User: What surface does this nanobody cover on its target, the UPF0102 protein F4Y95_00310 from a Chloroflexota bacterium?

Target: MPPLPDRKPDSKQALGTAGEDLAATYLQSRGYRIVERNYRRRWGEADIIAVDADGTQVIVEVRSRSDRRYAVEAAQSVGPRKQRQLRRLAHGWLAEQESEIDIRVDVMIIAPDHSGRLAVVAHIQDAIEDEPIDD

Starting nanobody: ELQLVESGGGLVQAGGSLTVSCAASGYISRYKILGWSRQAPGKERELVAVIITNNPPLLADTVKGRFTISRDNAKNTLYLQMNSLKPEDTAMYYCAAQKFGEDPAQYWGQGTQVTVSG

In silico complex, binder last:
């Protein structure tokens, strides 16, 4: 029985992987340093952990879509439950780094441009931050 | 809570231009997603144009090259400039503002009617 390494990934997995790769490349082009990819713990996972040009630690959630018309829906898919998961993951990351600095969470939206090539449609910095307090 | 009031609609000849405005009761700079949607009679509401934070605007394919979305944070106003209008652009136009983190975090105006004849 020969080894079976020629299995093809499905198109959904390929889109997600390509989107994450593009997001990482985009961040590096903007002066970020990629620290971790696909960081996983039992309480959640983060697509990218990076340090921005100012030295701030950043968890990046990447949302890919096959059509840029779904960019707003992609942003909305990061709902309250996912936001709580990402906040918990940020606390865990800081504990592992024995760091006392705050971490921010960004969202990146990836979809094809008008030529059909994947592109960063939006980079939403500090997307999952504390809500304003109503007095 | 945020209140949105659209204005500037009216009757326009095909090929003409029109600007609709959306005045907000609070700071629109506090909302990460700002946009325009439209609803023609008997049809579903559709997204026309959106700004997601400071990223380049996204426009529906049906209006790309003809419509421009912009905002004036000092006046708390969102704009939609519509050029080369067609009869199929006839619709009630609504502005909207959205946040992350709260469900549901979308605010809508009452709409302003745009009618393109010709």
């Amino acid at each position: 029985m020969p080894p079976l390494p020629d299995r093809k990934p499905d198109s959904k997995q390929a889109l997600g992987t390509a989107g994450e790769d593009l997001a990482a490349t985009y961040l590096q082009s903007r002066g970020y340093r990629i620290v971790e990819r696909n960081y996983r713990r039992r309480w959640g996972e983060a697509d990218i952990i990076a340090v921005d040009a100012d030295g701030t630690q950043v968890i990046v959630e990447v949302r890919s879509r096959s059509d840029r018309r779904y960019a707003v829906e992609a942003a909305q898919s990061v709902g309250p439950r996912k936001q709580r998961q990402l906040r918990r993951l940020a606390h865990g990351w800081l504990a592992e780094q024995e760091s006392e600095i705050d971490i921010r969470v960004d969202v990146m939206i990836i979809a094809p441009d008008h030529s059909g090539r994947l592109a960063v449609v939006a980079h939403i910095q500090d997307a999952i931050e504390d809500e304003p307090i109503d007095d | 809570e945020l209140q949105l009031v659209e204005s500037g609609g009216g009757l326009v000849q095909a090929g003409g231009s029109l600007t609709v405005s959306c005045a907000a009761s609070g700071y629109i700079s506090r909302y990460k997603i700002l946009g325009w949607s439209r609803q023609a009679p008997g049809k579903e509401r559709e997204l026309v144009a959106v700004i997601i934070t400071n990223n380049p605007p996204l426009l529906a394919d049906t209006v790309k090259g003809r419509f421009t979305i912009s905002r004036d944070n000092a006046k708390n106003t969102l704009y939609l400039q519509m050029n080369s209008l067609k009869p199929e652009d006839t619709a009630m136009y609504y502005c909207a503002a959205q946040k992350f983190g709260e469900d549901p975090a979308q605010y809508w105006g009452q709409g302003t009617q745009v009618t393109v004849s010709g």

Expert: It covers a largely hydrophobic patch formed by the target's helical Val72 and Ala75, the strand from Val121 to Ile124, and Ala127 in the following loop. All structures and binding changes here are computed, not measured. Numbering is sequential along each chain, with no antibody scheme.

User: What do the nanobody substitutions Ile33Leu and Asn55Glu do?

Expert: Predicted affinity is lower. In CDR2, Asn55 rests on target Ala122 and hydrogen-bonds to the His123 backbone, while CDR1's Ile33 grazes the helix. The variant has no reliable pose, so loss of that bond is only a possible cause.

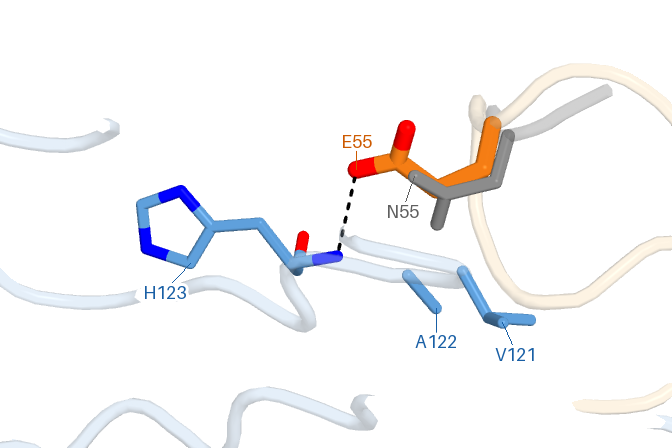
Asn55Glu beside target Ala122 and His123, with the old side chain gray, the new one orange and target residues blue. In every panel, a dashed line is a polar contact in that particular model; the text goes by what most predictions agree on, which may be fewer bonds.

User: And Thr53Asn with Asn55Phe?

Expert: The pair is predicted to be strongly deleterious. Thr53 normally lies against target Ile124, and a phenylalanine side chain cannot hydrogen-bond as asparagine does. Either change could matter, as the variant's placement is uncertain.

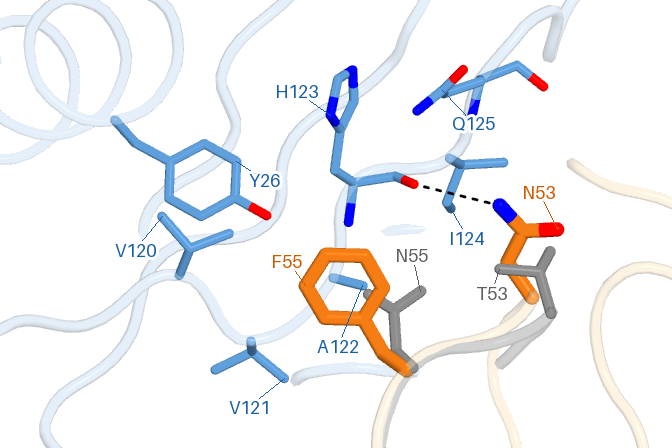
Thr53Asn and Asn55Phe along target Val120 to Gln125.

User: What about Phe100Leu with Glu102Ser in CDR3?

Expert: Predicted affinity is higher, and this becomes the working design. The pose shifts, and Leu100 keeps target Ala75 and Ile124 while giving up Val107 and Ala127. Glu102 sits near target Glu131, whereas Ser102 bonds through its backbone to target Gln83. Relief of charge repulsion may contribute.

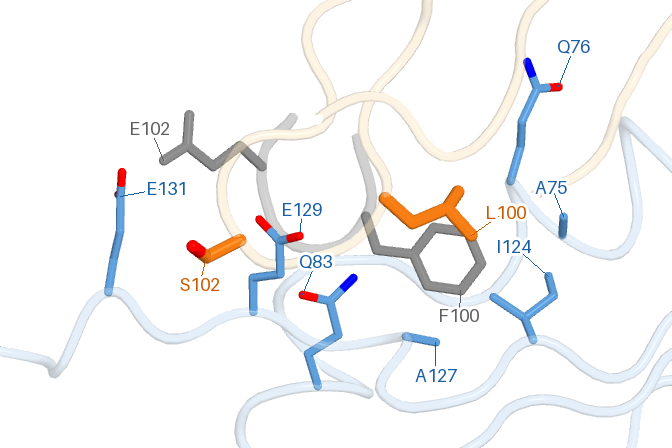
Phe100Leu and Glu102Ser with target Ala75, Gln83, Ile124 and Glu131.

User: How do Ala96Tyr and Ser102Asn fare?

Expert: They are predicted to be deleterious. Asn102 hydrogen-bonds to target Arg87 instead of Gln83. Tyr96 only brushes target Val72 and Gln76, and binder Ile33 loses its contact with Val72, perhaps through crowding.

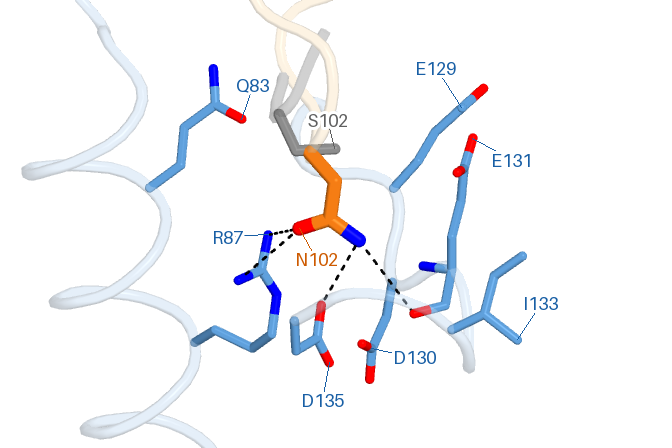
Ser102Asn near target Gln83 and Arg87.

User: And Ala96Leu with Ser102Leu?

Expert: Predicted affinity is lower. Leu102 keeps the bond to target Gln83 and touches Arg87, but Leu96 finds no steady partner. The pose shifts, and binder Lys32 trades target Asp126 and Ala127 for the Gln125 backbone. Binder Lys64 also nears target Arg68, a possible repulsion.

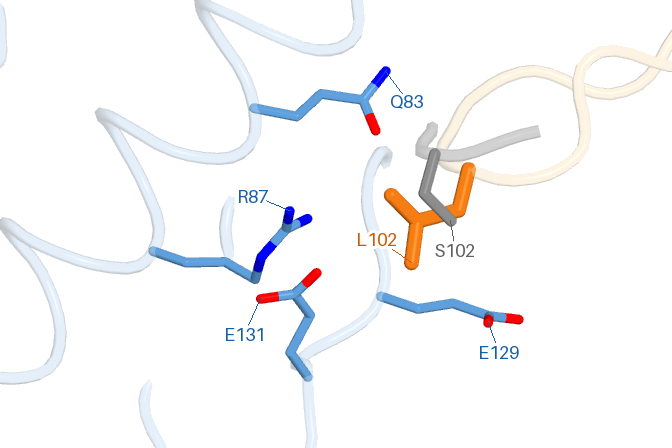
Ser102Leu near target Gln83 and Arg87.

User: What happens with Thr53Pro and Asp103Glu?

Expert: This trial gives lower predicted affinity. Pro53 gives up threonine's contact with target Ile124 and only skims His123, which may explain it. Neither acid at binder position 103 engages the target steadily.

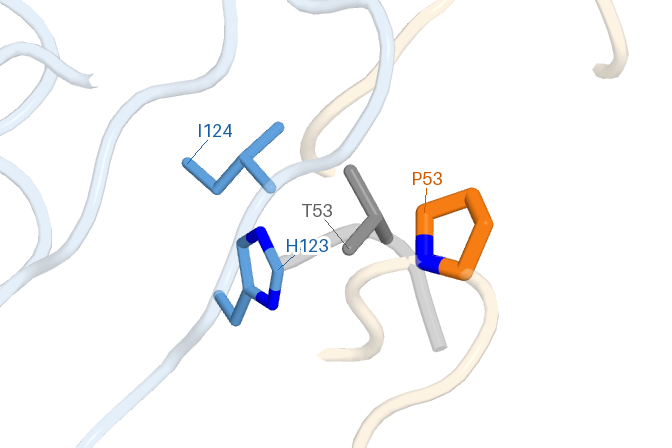
Thr53Pro beside target His123 and Ile124.

User: What about Leu58Asn with Ser102Ile?

Expert: Predicted affinity is much lower, and no dependable pose emerges. Leu58 in CDR2 covers target Val121, a nonpolar partner that probably suits asparagine poorly. The effect of Ile102 cannot be separated.

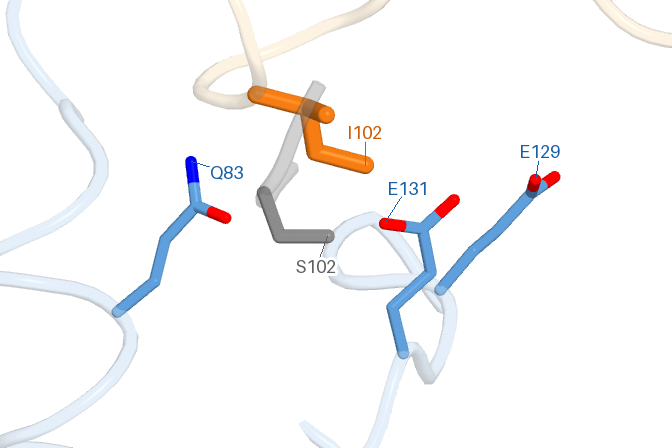
Ser102Ile laid onto the working design's pose, near target Gln83 and Glu131.

User: And Leu100Glu with Gly101Tyr?

Expert: These are predicted to be strongly deleterious. The geometry is unresolved, but glutamate would bring charge against target Ala75 and Ile124, and tyrosine might disturb the backbone bond from Gly101 to target Gln83.

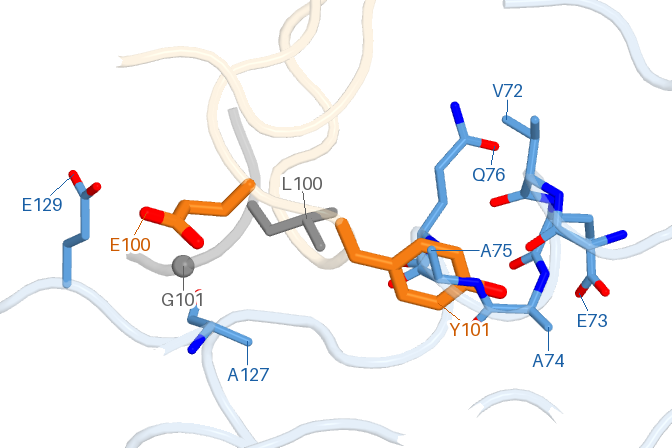
Leu100Glu and Gly101Tyr overlaid on the working design's pose, near target Ala75 and Ala127.

User: How about Ile33Val with Leu58Tyr?

Expert: Predicted affinity is far lower, with no trustworthy pose. Ile33 touches target Met1 and Val72, which the shorter valine may not reach, and tyrosine may be too bulky beside target Val121.

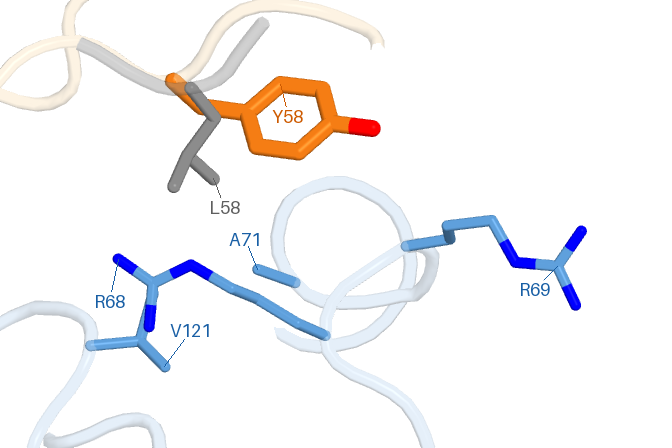
Leu58Tyr near target Arg68, Ala71 and Val121.

User: And Ile33Leu with Leu58Lys?

Expert: Again predicted affinity is far lower and the placement uncertain. Lysine would put a charge beside target Val121, while leucine's different branching might fit target Val72 less well.

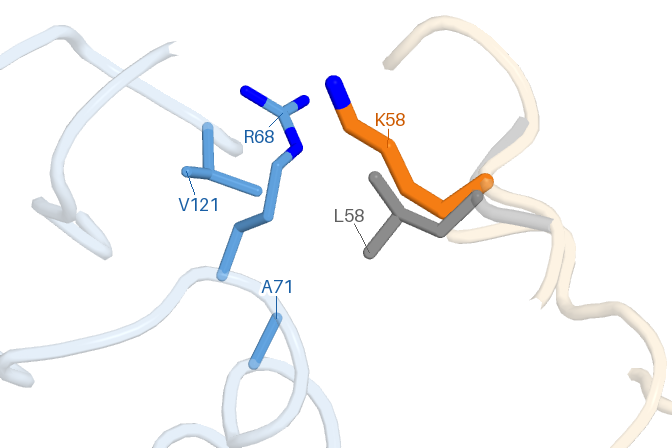
Leu58Lys laid onto the working design's pose, beside target Arg68 and Val121.

User: What do Tyr31Ile and Gln98Val do?

Expert: They are predicted to be strongly beneficial, and both join the working design. Val98 loses glutamine's hydrogen bond to target Gln76 but stays against it. Ile31 grazes target Ile133, whereas tyrosine has no steady partner.

The gain may come from the shifted pose, which engages the target's tail. Binder Tyr27 pairs backbone to backbone with target Ile133, and binder Arg30 contacts target Glu131 and bonds to the Pro132 backbone.

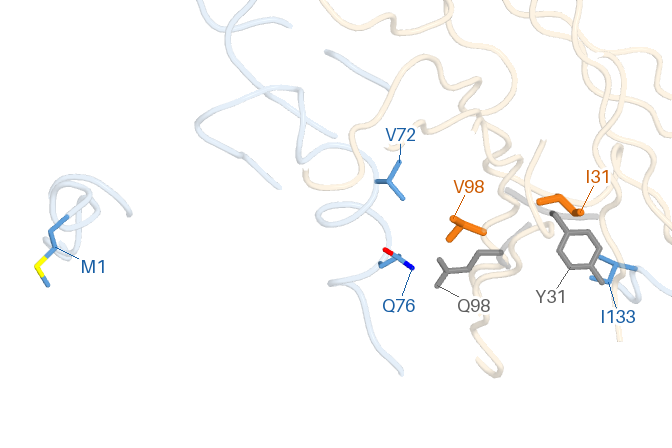
Tyr31Ile and Gln98Val with target Val72, Gln76 and Ile133.

User: What about Leu100Lys with Tyr107Ala?

Expert: Predicted affinity is much lower, without a reliable pose. Leu100 nestles among target Ala75, Gln76 and Ile124, where burying a charge is probably costly. Alanine would also remove Tyr107's light touch on target Ile133.

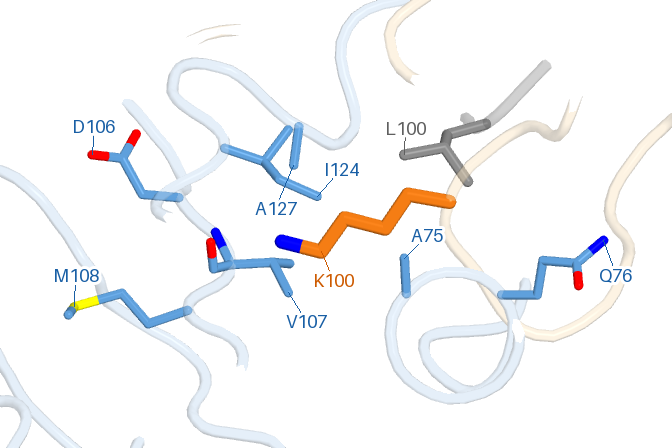
Leu100Lys overlaid on the working design's pose, among target Ala75, Gln76 and Ile124.

User: And Leu58Ile with Leu59Ile?

Expert: Predicted affinity is higher, so both are carried forward. Ile58 keeps the hydrophobic contact with target Val121, while position 59 loses its backbone bond to target Arg68. These contacts do not explain the gain.

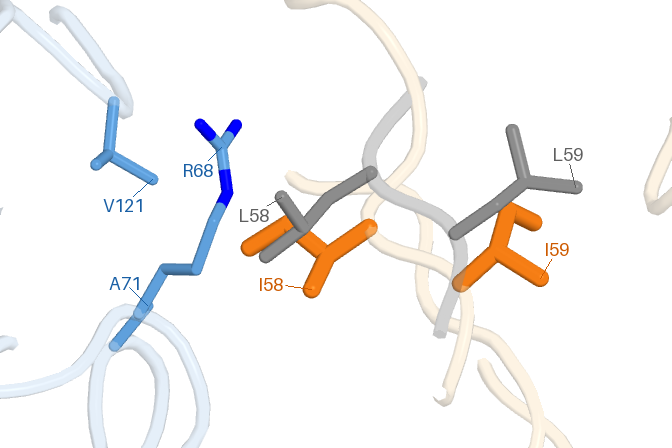
Leu58Ile and Leu59Ile near target Arg68 and Val121.

User: How do Arg30Asp and Ile58Asn fare?

Expert: The combination is predicted to be strongly deleterious, and its binding mode is unclear. Aspartate might be repelled by target Glu131, which Arg30 contacts, and asparagine again offers target Val121 a polar partner.

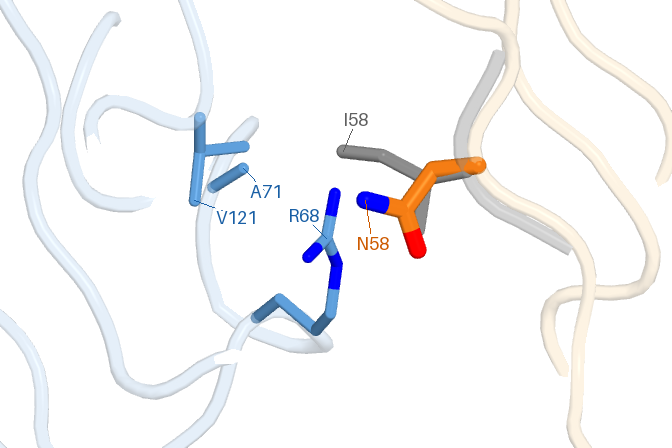
Ile58Asn laid onto the working design's pose, beside target Val121.

User: What about Lys32Val with Asp103Thr?

Expert: Predicted affinity is much lower. Lys32 spans target Ile124 and Ala127, but valine reaches only Ile124, and Thr103 loses a faint contact with target Asp130. The pose shifts, and binder Leu2 and Tyr27 lose their tail contacts. That apparently outweighs a new salt bridge from binder Arg30 to target Asp126.

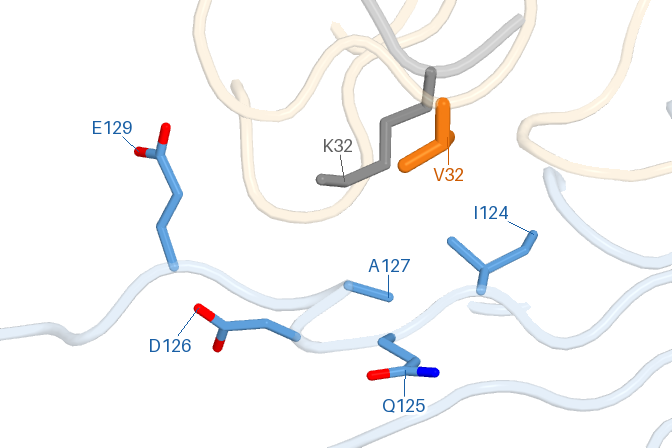
Lys32Val beside target Ile124, Asp126 and Ala127.

User: And Tyr27Asn with Tyr107Asp?

Expert: This trial is predicted to be strongly deleterious. Asn27 loses both the backbone bond to target Ile133 and the contact with Asp135, and Asp107 has no steady partner. Binder Leu2 and Arg30 also lose tail contacts as the pose moves, which new CDR3 contacts seem unable to offset.

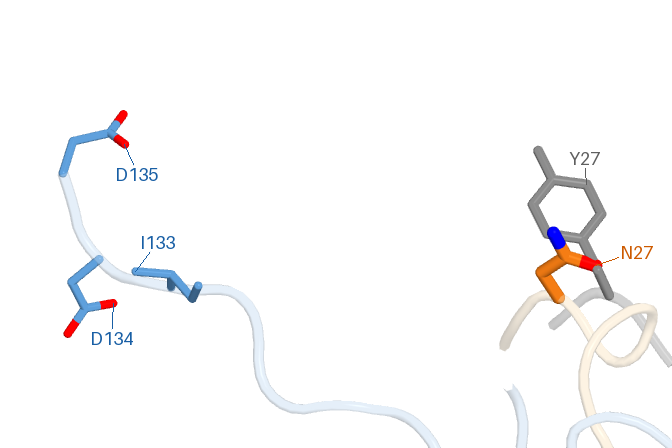
Tyr27Asn beside target Ile133 to Asp135.

User: What happens with Lys32Gly and Ile58Leu?

Expert: Predicted affinity is far lower, and the pose is uncertain. Glycine removes the side chain lying across target Ile124 and Ala127. Since earlier working designs tolerate Leu58, glycine is the likelier cause, though it is not tested alone.

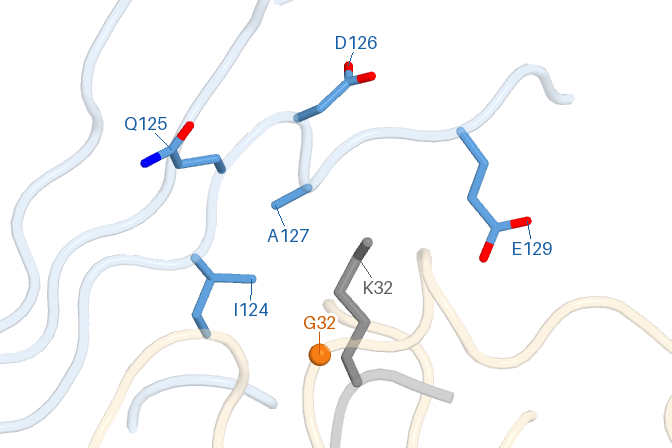
Lys32Gly beside target Ile124 and Ala127.

User: And Lys32Ser with Asn55Thr?

Expert: They are predicted to be strongly deleterious, with no dependable pose. Serine is probably too short to replace lysine's packing, and threonine may miss the target's His123 backbone.

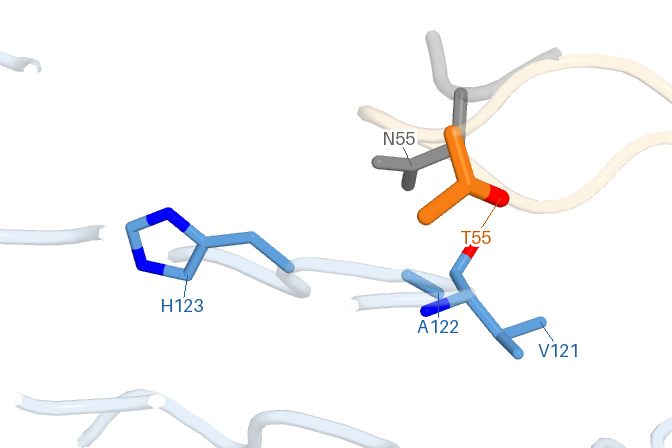
Asn55Thr overlaid on the working design's pose, beside target Ala122 and His123.

User: Which variant ranks highest, and what does this target want from a binder?

Expert: The best carries Tyr31Ile, Leu58Ile, Leu59Ile, Gln98Val, Phe100Leu and Glu102Ser. Its predicted affinity is much higher than the start's, and its interface is modelled with confidence.

Best design: ELQLVESGGGLVQAGGSLTVSCAASGYISRIKILGWSRQAPGKERELVAVIITNNPPIIADTVKGRFTISRDNAKNTLYLQMNSLKPEDTAMYYCAAVKLGSDPAQYWGQGTQVTVSG

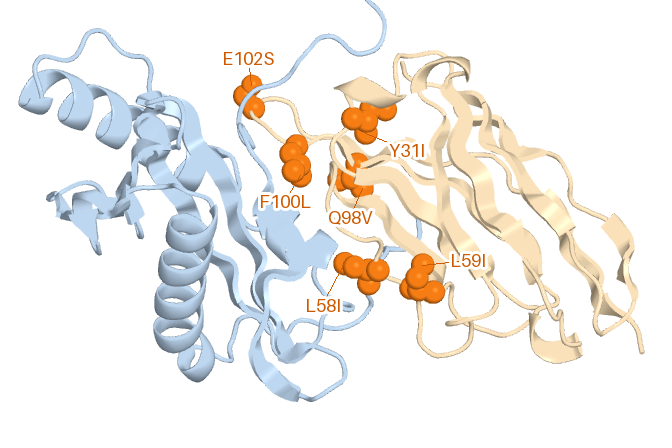
The whole complex, with the target pale blue, the binder pale orange and side chains that differ from the start as orange spheres.

The predictions favor aliphatic binder side chains on the hydrophobic patch: Ile33 and Val50 on target Val72, Ile52 and Ile58 along the strand, Val98 against target Gln76, and Leu100 between target Ala75 and Ile124. Around these, they favor a long side chain at 32, Asn55 bonding to the target's His123 backbone, and small residues at 101 and 102 whose backbones reach target Gln83. Binder Leu2, Tyr27, Arg30 and Ile31 hold the tail around target Ile133.

They disfavor charge at binder position 100, polar or aromatic residues at 58, bulk at 96, shortening Lys32, replacing Asn55, and acids facing the acidic tail. Because every trial pairs substitutions, each single-position preference remains an inference.